Student: The target is an acyl-CoA thioesterase from the PVC group.

Target sequence: MEKADTVRFDNYKVIKPEDLNHYGYLFGGKLLQWVDEFSWIAASIEFPNHSFVTLEMDKVEFRRSVRQGAILQFAIEKIYQGRASVKYQVKVFVKNDPAENHHEIFRTNVTFVSVDSNQKIRPIFTH

Starting minibinder: DKQLNLKYDSRLEWRGFMKLFEVAQEKGGPPTDKELYNTLKSMGLSEDEIKKIANQYKEFVKKQ

Computed backbone of the complex, before any changes:
Amino acid sequence: MEKADTVRFDNYKVIKPEDLNHYGYLFGGKLLQWVDEFSWIAASIEFPNHSFVTLEMDKVEFRRSVRQGAILQFAIEKIYQGRASVKYQVKVFVKNDPAENHHEIFRTNVTFVSVDSNQKIRPIFTH
Amino acid sequence: DKQLNLKYDSRLEWRGFMKLFEVAQEKGGPPTDKELYNTLKSMGLSEDEIKKIANQYKEFVKKQ
Repeated sequence: MEKADTVRFDNYKVIKPEDLNHYGYLFGGKLLQWVDEFSWIAASIEFPNHSFVTLEMDKVEFRRSVRQGAILQFAIEKIYQGRASVKYQVKVFVKNDPAENHHEIFRTNVTFVSVDSNQKIRPIFTH
Repeated sequence: DKQLNLKYDSRLEWRGFMKLFEVAQEKGGPPTDKELYNTLKSMGLSEDEIKKIANQYKEFVKKQ
């Protein structure tokens, strides 16, 4: 595996009232759903013509609660590629903090495994 | 620093885990143990898988 230019994928979400729990903070499940979806999109763009399923989210770190009106940036970068798997680091920042630079509120690593139509593990092919 | 590791041996386990958050959002609060069990059982998850997912869900909710 040769290190070259790093490709970063970015996605954004604005936090709306329907995304909040009864305490007025972002539902953790919404955040996980977006993290899974956006990292899956990154994998699918990087490795077209492959089917990926989520195998693992490790090192899940909640750093700050998120309120209505926050604009979140999901910064996604591949950190490992195996024969049939790929791992992305996902960092989530609040971008509309007028007092400070963006704050990292969440991070995790997401591992996908490549599968065929029968859900059996299939090697990743890059051409 | 609140770290949690989530590992799934199948797509169904992952879908079960995410389904619990859908149920919680829909009812406006955490599912009871009975609701959690019935939800996961109805999806075809085994007793061992349900126990694993229930523990992971409760740890996630506690750490968020």

All structures and binding effects here are computed predictions, not measurements.

Is the binder with p.Arg11Pro and p.Lys63Met a weaker or stronger partner for the target?

Tutor: Stronger, the predictions suggest. In the binder's first helix, proline keeps arginine's contact with target Val53. In the third helix, lysine only grazes target Phe62, whereas methionine rests against both Val60 and Phe62. An uncharged chain plausibly suits that hydrophobic patch, though neither change can be credited alone. Binder Gln25 loses contact with target Phe27. Both changes enter the working design.

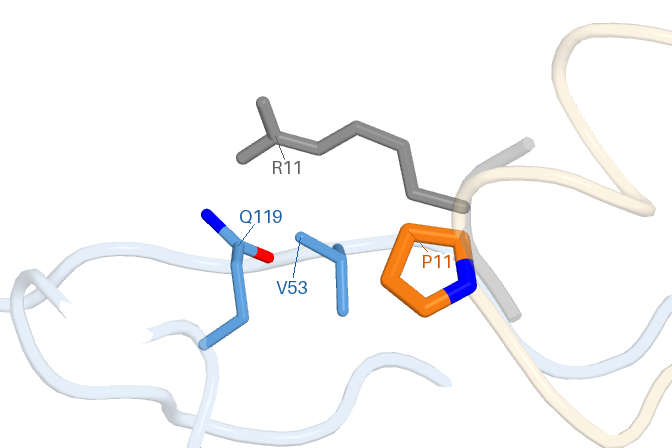
The p.Arg11Pro change, with the old side chain in gray, the new one in orange, and target Val53 and Gln119 in blue. Here and below, any dashes link polar atoms that lie close in one sampled model; the text follows the consensus of the predictions, so the two can differ.

Student: After p.Leu6Ile, does binding go down?

Tutor: No, predicted binding goes up, and Ile6 is kept. This residue lies in the binder's strand, and its backbone hydrogen-bonds to that of target Met57 either way. Isoleucine loses leucine's packing against Met57, while binder Gln25 regains target Phe27. These contacts do not clearly explain the gain, although isoleucine's preference for strands may help in this setting.

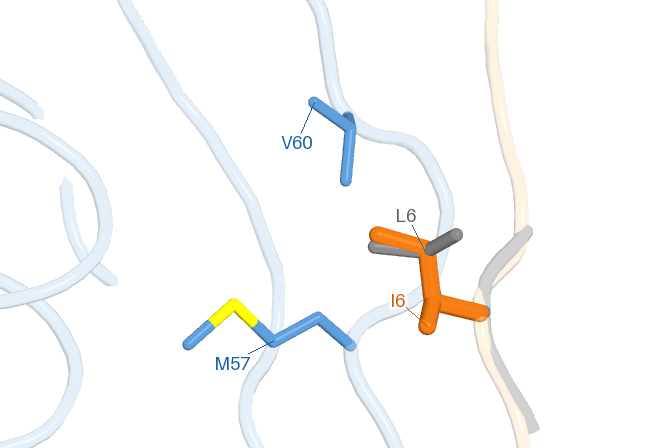
The p.Leu6Ile change beside target Met57 and Val60.

Student: How does p.Trp14Phe fare compared with the working design?

Tutor: About equally in the predictions, so Trp14 stays. From the first helix, both rings lie against the target strand from Thr54 to Met57, but phenylalanine lacks the ring NH that hydrogen-bonds to target Asp36. Binder Ile6 gains contact with target Met57. Meanwhile, binder Tyr8 loses its backbone bond to target Leu55, and binder Phe17 and Gln25 lose target Leu32 and Phe27, respectively. Why these losses cost so little is unclear.

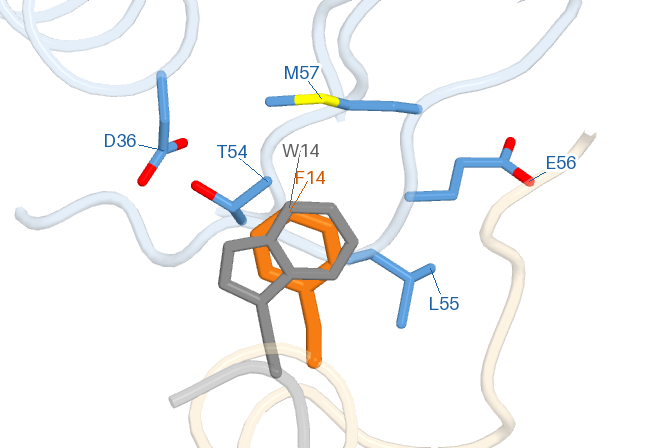
The p.Trp14Phe change with target Asp36 and Thr54 through Met57.

Student: Does p.Phe17Leu make a weaker or stronger partner?

Tutor: Much weaker, by prediction, and it is dropped. Phe17, in the binder's first helix, leans against target Leu32. Leucine finds no lasting contact, and neighbouring binder Met18 loses Leu32 as well. Being hydrophobic is apparently not enough here: the larger ring may supply reach or help seat the helix.

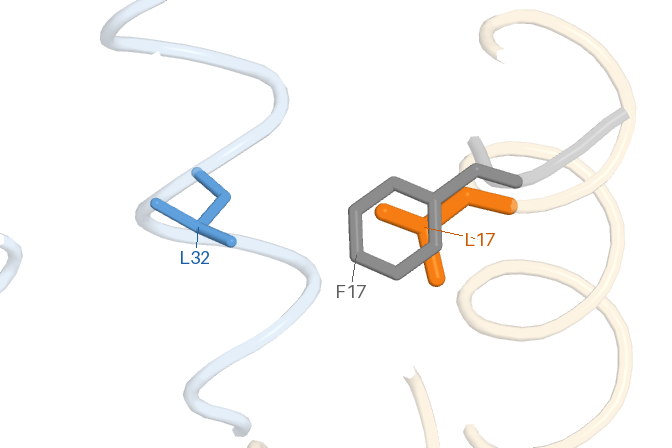
The p.Phe17Leu change near target Leu32.

Student: With p.Gln3Val, p.Leu4Phe and p.Glu22Gln together, does binding go down?

Tutor: Yes, it is predicted to fall, so none is kept. In the binder's opening loop, Val3 still touches target Lys59 but gives up glutamine's packing and hydrogen bond with Glu61. Binder Phe4 retains the backbone bonds to target Lys59 and Val60 without adding packing. Position 22, in the first helix, only brushes target Gln33 either way. Binder Gly28 gains a backbone hydrogen bond to target His22, while binder Phe17 loses target Leu32. No single change can be blamed.

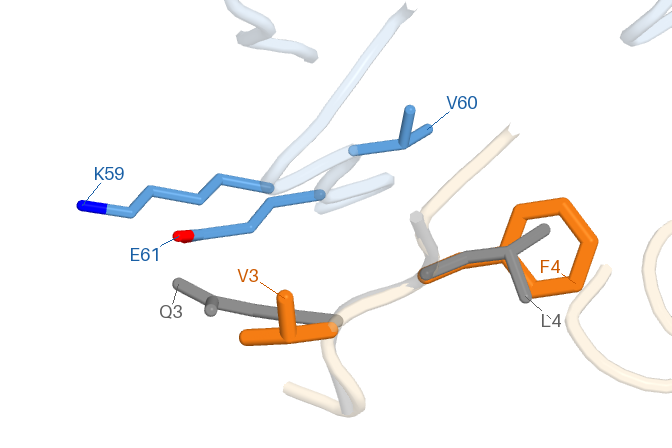
The p.Leu4Phe and p.Gln3Val changes with target Lys59, Val60 and Glu61.

Student: How does the combination of p.Trp14Phe, p.Glu22Ser and p.Gln25Lys fare?

Tutor: Far worse in the predictions, and the working design stands. Binder Phe14 touches target Asp36, Thr54 and Met57 but lacks the hydrogen bond, and Ser22 loses the faint contact with target Gln33. Further along that helix, Gln25 lies against target Phe27 and Lys30. Its replacement bonds to the backbone of target Glu18 but brings a positive charge near Lys30. Binder Ile6 gains target Met57. Since p.Trp14Phe alone is about neutral in this design, charge repulsion is a plausible culprit, though it is not isolated.

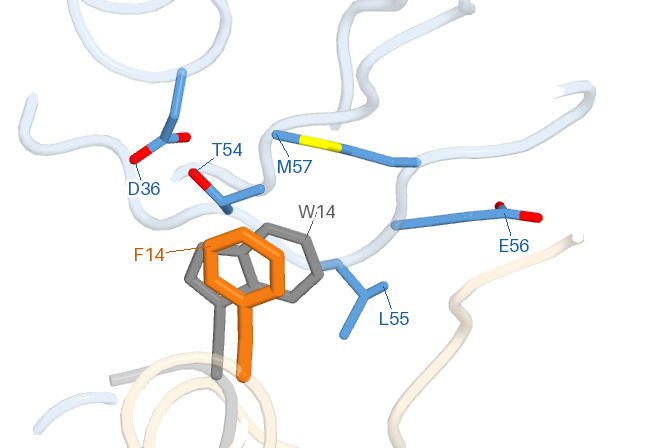
The p.Trp14Phe change among target Asp36 and Thr54 through Met57.

Student: Is the p.Trp14Leu variant a weaker or stronger partner?

Tutor: It is expected to be much weaker and is set aside. The binder cannot be placed reliably, so its new contacts are unknown. Leucine offers neither tryptophan's hydrogen bond to target Asp36 nor its broad face against the target strand, which probably removes an anchor.

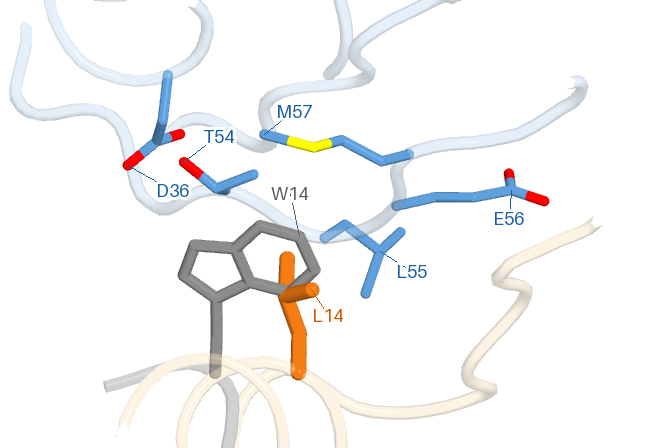
The p.Trp14Leu change with target Asp36 and Thr54 through Met57.

Student: After p.Asn5Ser, p.Arg15Trp and p.Phe21Tyr, does binding drop?

Tutor: Yes, predicted binding drops sharply, and all three are discarded. In the working design, loop residue Asn5 touches target Asp58 and bonds to the backbone of Lys59. In the binder's first helix, Arg15 has no consistent partner, while Phe21 meets target Gly29 and Leu32. Serine might fall short, or tyrosine's hydroxyl might crowd a close fit, but the variant has no dependable bound arrangement to test either idea.

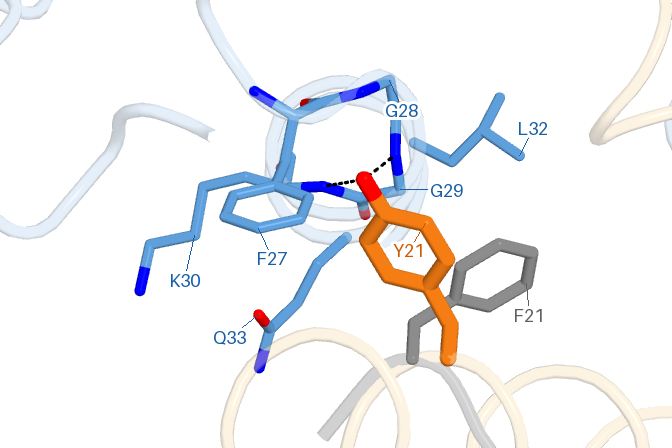
The p.Phe21Tyr change with target Phe27 through Lys30, Leu32 and Gln33.

Student: How does p.Ile6Phe compare with the working design?

Tutor: It is predicted to fare worse, so Ile6 stays. The backbone bond to target Met57 survives, and the ring adds contact with target Val60. An extra contact need not help: the bulky ring may fit this strand position less comfortably than an aliphatic chain.

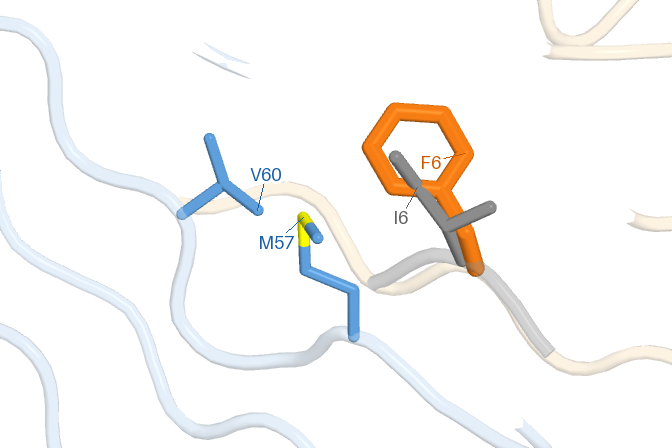
The p.Ile6Phe change beside target Met57 and Val60.

Student: Do p.Leu4Trp, p.Ile6Val and p.Gln64Thr make a weaker or stronger partner?

Tutor: Weaker, as modelled, and none is retained. Binder Trp4 lies against target Val60 and keeps that backbone bond, but loses the one to Lys59. Binder Val6 keeps its bond to target Met57 and adds packing there. At the binder's tail, Thr64 still touches target Phe62 but lacks glutamine's hydrogen bond to the backbone of target Gly28. Binder Met63 also loses target Val60, and binder Asp1 comes near the similarly negative target Glu61. Together, these costs may outweigh the new packing.

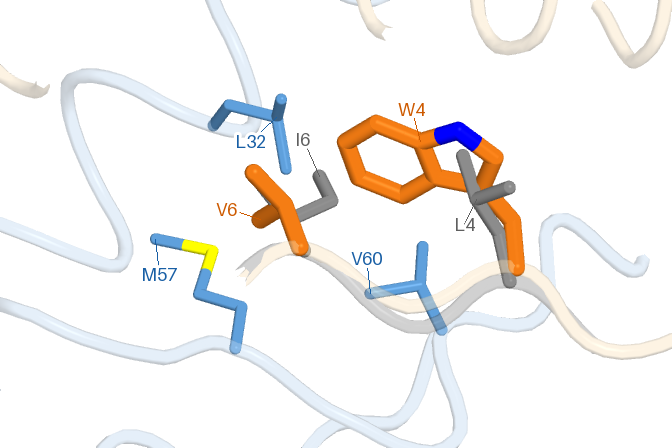
The p.Leu4Trp and p.Ile6Val changes with target Leu32, Met57 and Val60.

Student: Does binding go down after p.Tyr8Ala?

Tutor: No, it is computed to rise, and Ala8 joins the working design. This strand residue keeps its backbone bond to target Leu55 and now also nestles against it, although binder Met63 loses target Val60. Tyrosine's ring contributes no evident packing, so a small side chain may let the strands settle together more easily.

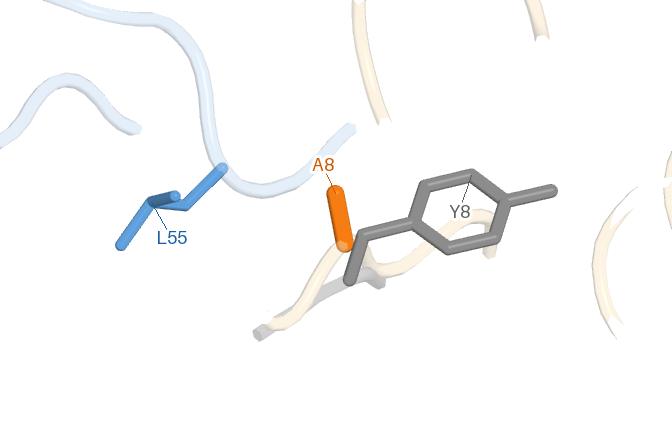
The p.Tyr8Ala change next to target Leu55.

Student: How does p.Lys7Arg fare?

Tutor: About equally, by prediction, so Lys7 remains. In the binder's strand, lysine already touches target Glu56. Arginine adds a salt bridge to it and contact with target Leu55, but binder Ala8 loses its packing with Leu55, and binder Trp14 loses Glu56. The gains and losses may cancel.

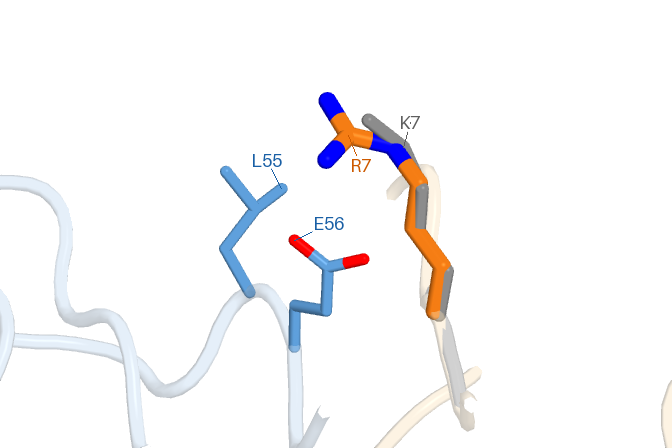
The p.Lys7Arg change with target Leu55 and Glu56.

Student: Is the p.Trp14Asn variant a weaker or stronger partner?

Tutor: Far weaker, the predictions say, and it is rejected. Tryptophan bonds to target Asp36 and covers Thr54, Glu56 and Met57, whereas with asparagine the binder's placement is uncertain. Asparagine can donate a hydrogen bond, but presumably that is little use without the ring's reach and surface.

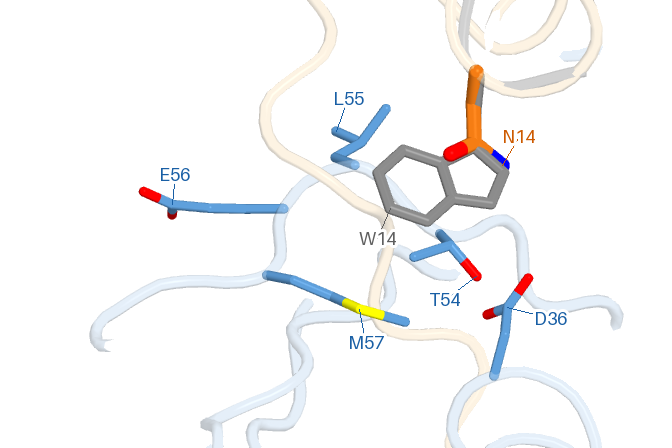
The p.Trp14Asn change laid onto the earlier design's pose, with target Asp36 and Thr54 through Met57.

Student: After p.Gln3Ser, p.Leu4Ile and p.Ile6Leu, does binding fall?

Tutor: No, predicted binding rises, and all three are carried forward. Binder Ser3 keeps contact with target Lys59 but gives up Glu61. Binder Ile4 holds the backbone bonds to target Lys59 and Val60 and adds packing against Val60. Binder Leu6, the starting residue, keeps the bond to target Met57.

Elsewhere, binder Phe21 gains target Gln33, and the backbone of binder Gly28 bonds to target His22. Binder Ala8 loses its packing with target Leu55, and binder Phe17 and Met18 lose target Leu32. Ile4 may help by adding hydrophobic contact without disturbing the backbone pairing, but it is not isolated, nor does this show that leucine beats isoleucine at position 6.

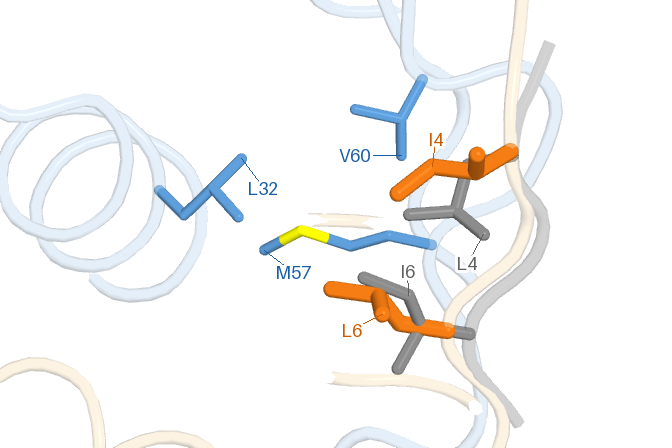
The p.Leu4Ile and p.Ile6Leu changes with target Leu32, Met57 and Val60.

Student: How does p.Trp14Phe fare in this working design?

Tutor: Far worse in the predictions, so Trp14 stays. Phenylalanine keeps target Thr54 and Met57 but loses Glu56 and Asp36, hydrogen bond included. The links from binder Phe21 to target Gln33 and from binder Gly28 to target His22 also go, although binder Leu6 and Met18 pick up target Met57 and Leu32, respectively. The same change is about neutral in the earlier design, so its cost appears to depend on the rest of the binder.

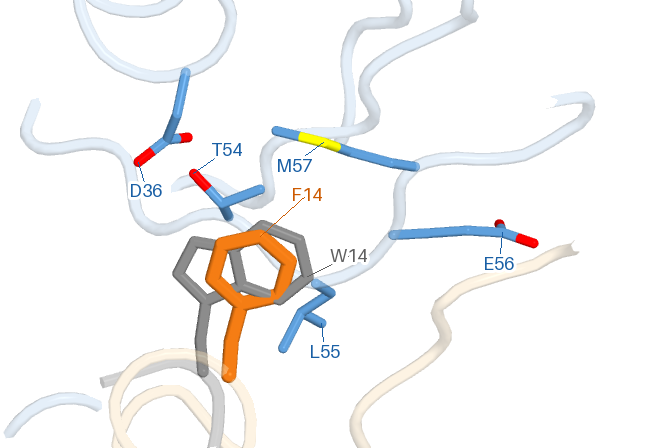
The p.Trp14Phe change beside target Asp36 and Thr54 through Met57.

Student: Does p.Ile4Glu give a weaker or stronger partner?

Tutor: Much weaker, as computed, and Ile4 is retained. Glutamate forms a salt bridge with target Lys59, but the backbone bonds to Lys59 and Val60 vanish, along with the Val60 packing. Binder Asn5 picks up target Glu56 and Met57, which suggests that the loop shifts. Binder Ser3, Trp14 and Phe21 lose target Lys59, Glu56 and Gln33, respectively. A charge pair seems a poor trade for backbone pairing.

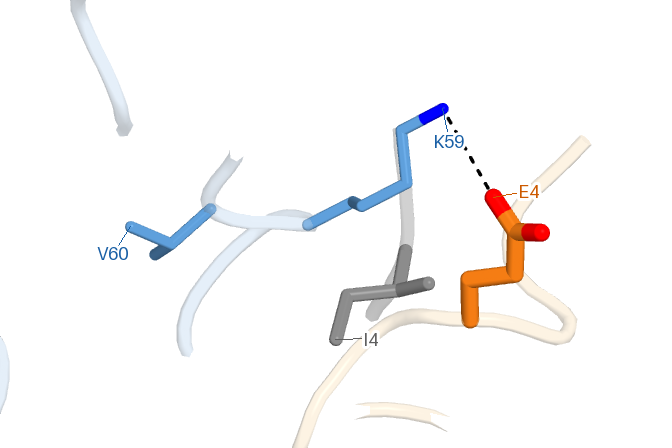
The p.Ile4Glu change with target Lys59 and Val60.

Student: After p.Asp9Ser, does binding go down?

Tutor: No, it is predicted to stay about level, and Asp9 remains. Neither side chain makes a persistent contact with the target from this binder loop, which probably explains the indifference.

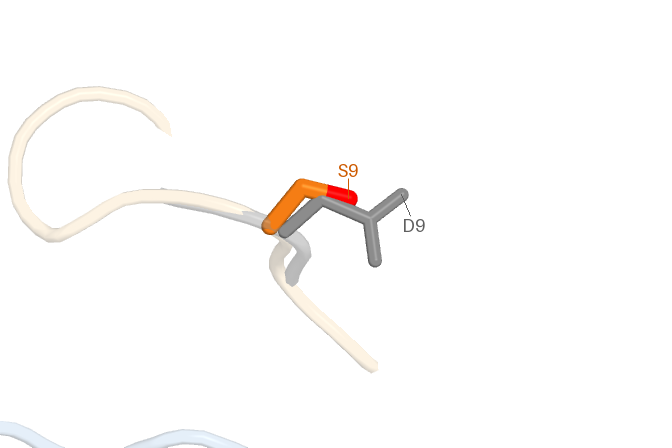
The p.Asp9Ser change, with no target residue close enough to be drawn.

Student: Which design comes out best overall?

Tutor: The one carrying p.Gln3Ser, p.Leu4Ile, p.Tyr8Ala, p.Arg11Pro and p.Lys63Met, with position 6 back at leucine. It is predicted to bind far better than the start, and its interface is modelled with confidence.

Final sequence: DKSINLKADSPLEWRGFMKLFEVAQEKGGPPTDKELYNTLKSMGLSEDEIKKIANQYKEFVKMQ

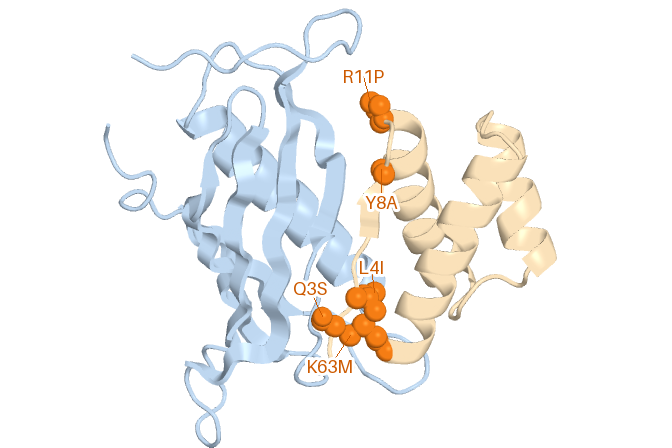
The final complex, with the target in pale blue, the binder in pale orange, and side chains that differ from the start as orange spheres.

Student: What does this target want from a binder?

Tutor: The predictions favor backbone pairing between binder residues 4 to 8 and the target stretch from Leu55 to Val60. The preferred side chains are aliphatic: isoleucine at 4, leucine or isoleucine at 6, and a small alanine at 8. Binder Trp14 appears to be the anchor, combining a broad ring against the target strand with a hydrogen bond to target Asp36.

They also favor keeping binder Phe17, even though its direct contact is absent from the final model. With less direct support, they favor binder Phe21 and Phe60 around target Leu32, neutral binder Gln25 by target Glu18 and Phe27, and the pair of binder Pro11 and Met63 against target Val53 and Phe62, respectively.

They argue against shrinking binder position 14 or 17, or putting glutamate at 4 or phenylalanine at 6. Combined changes also cast doubt on aromatic rings at 4 and a positive charge near target Lys30. A new salt bridge brings no predicted benefit here when it comes at the expense of existing packing or backbone bonds.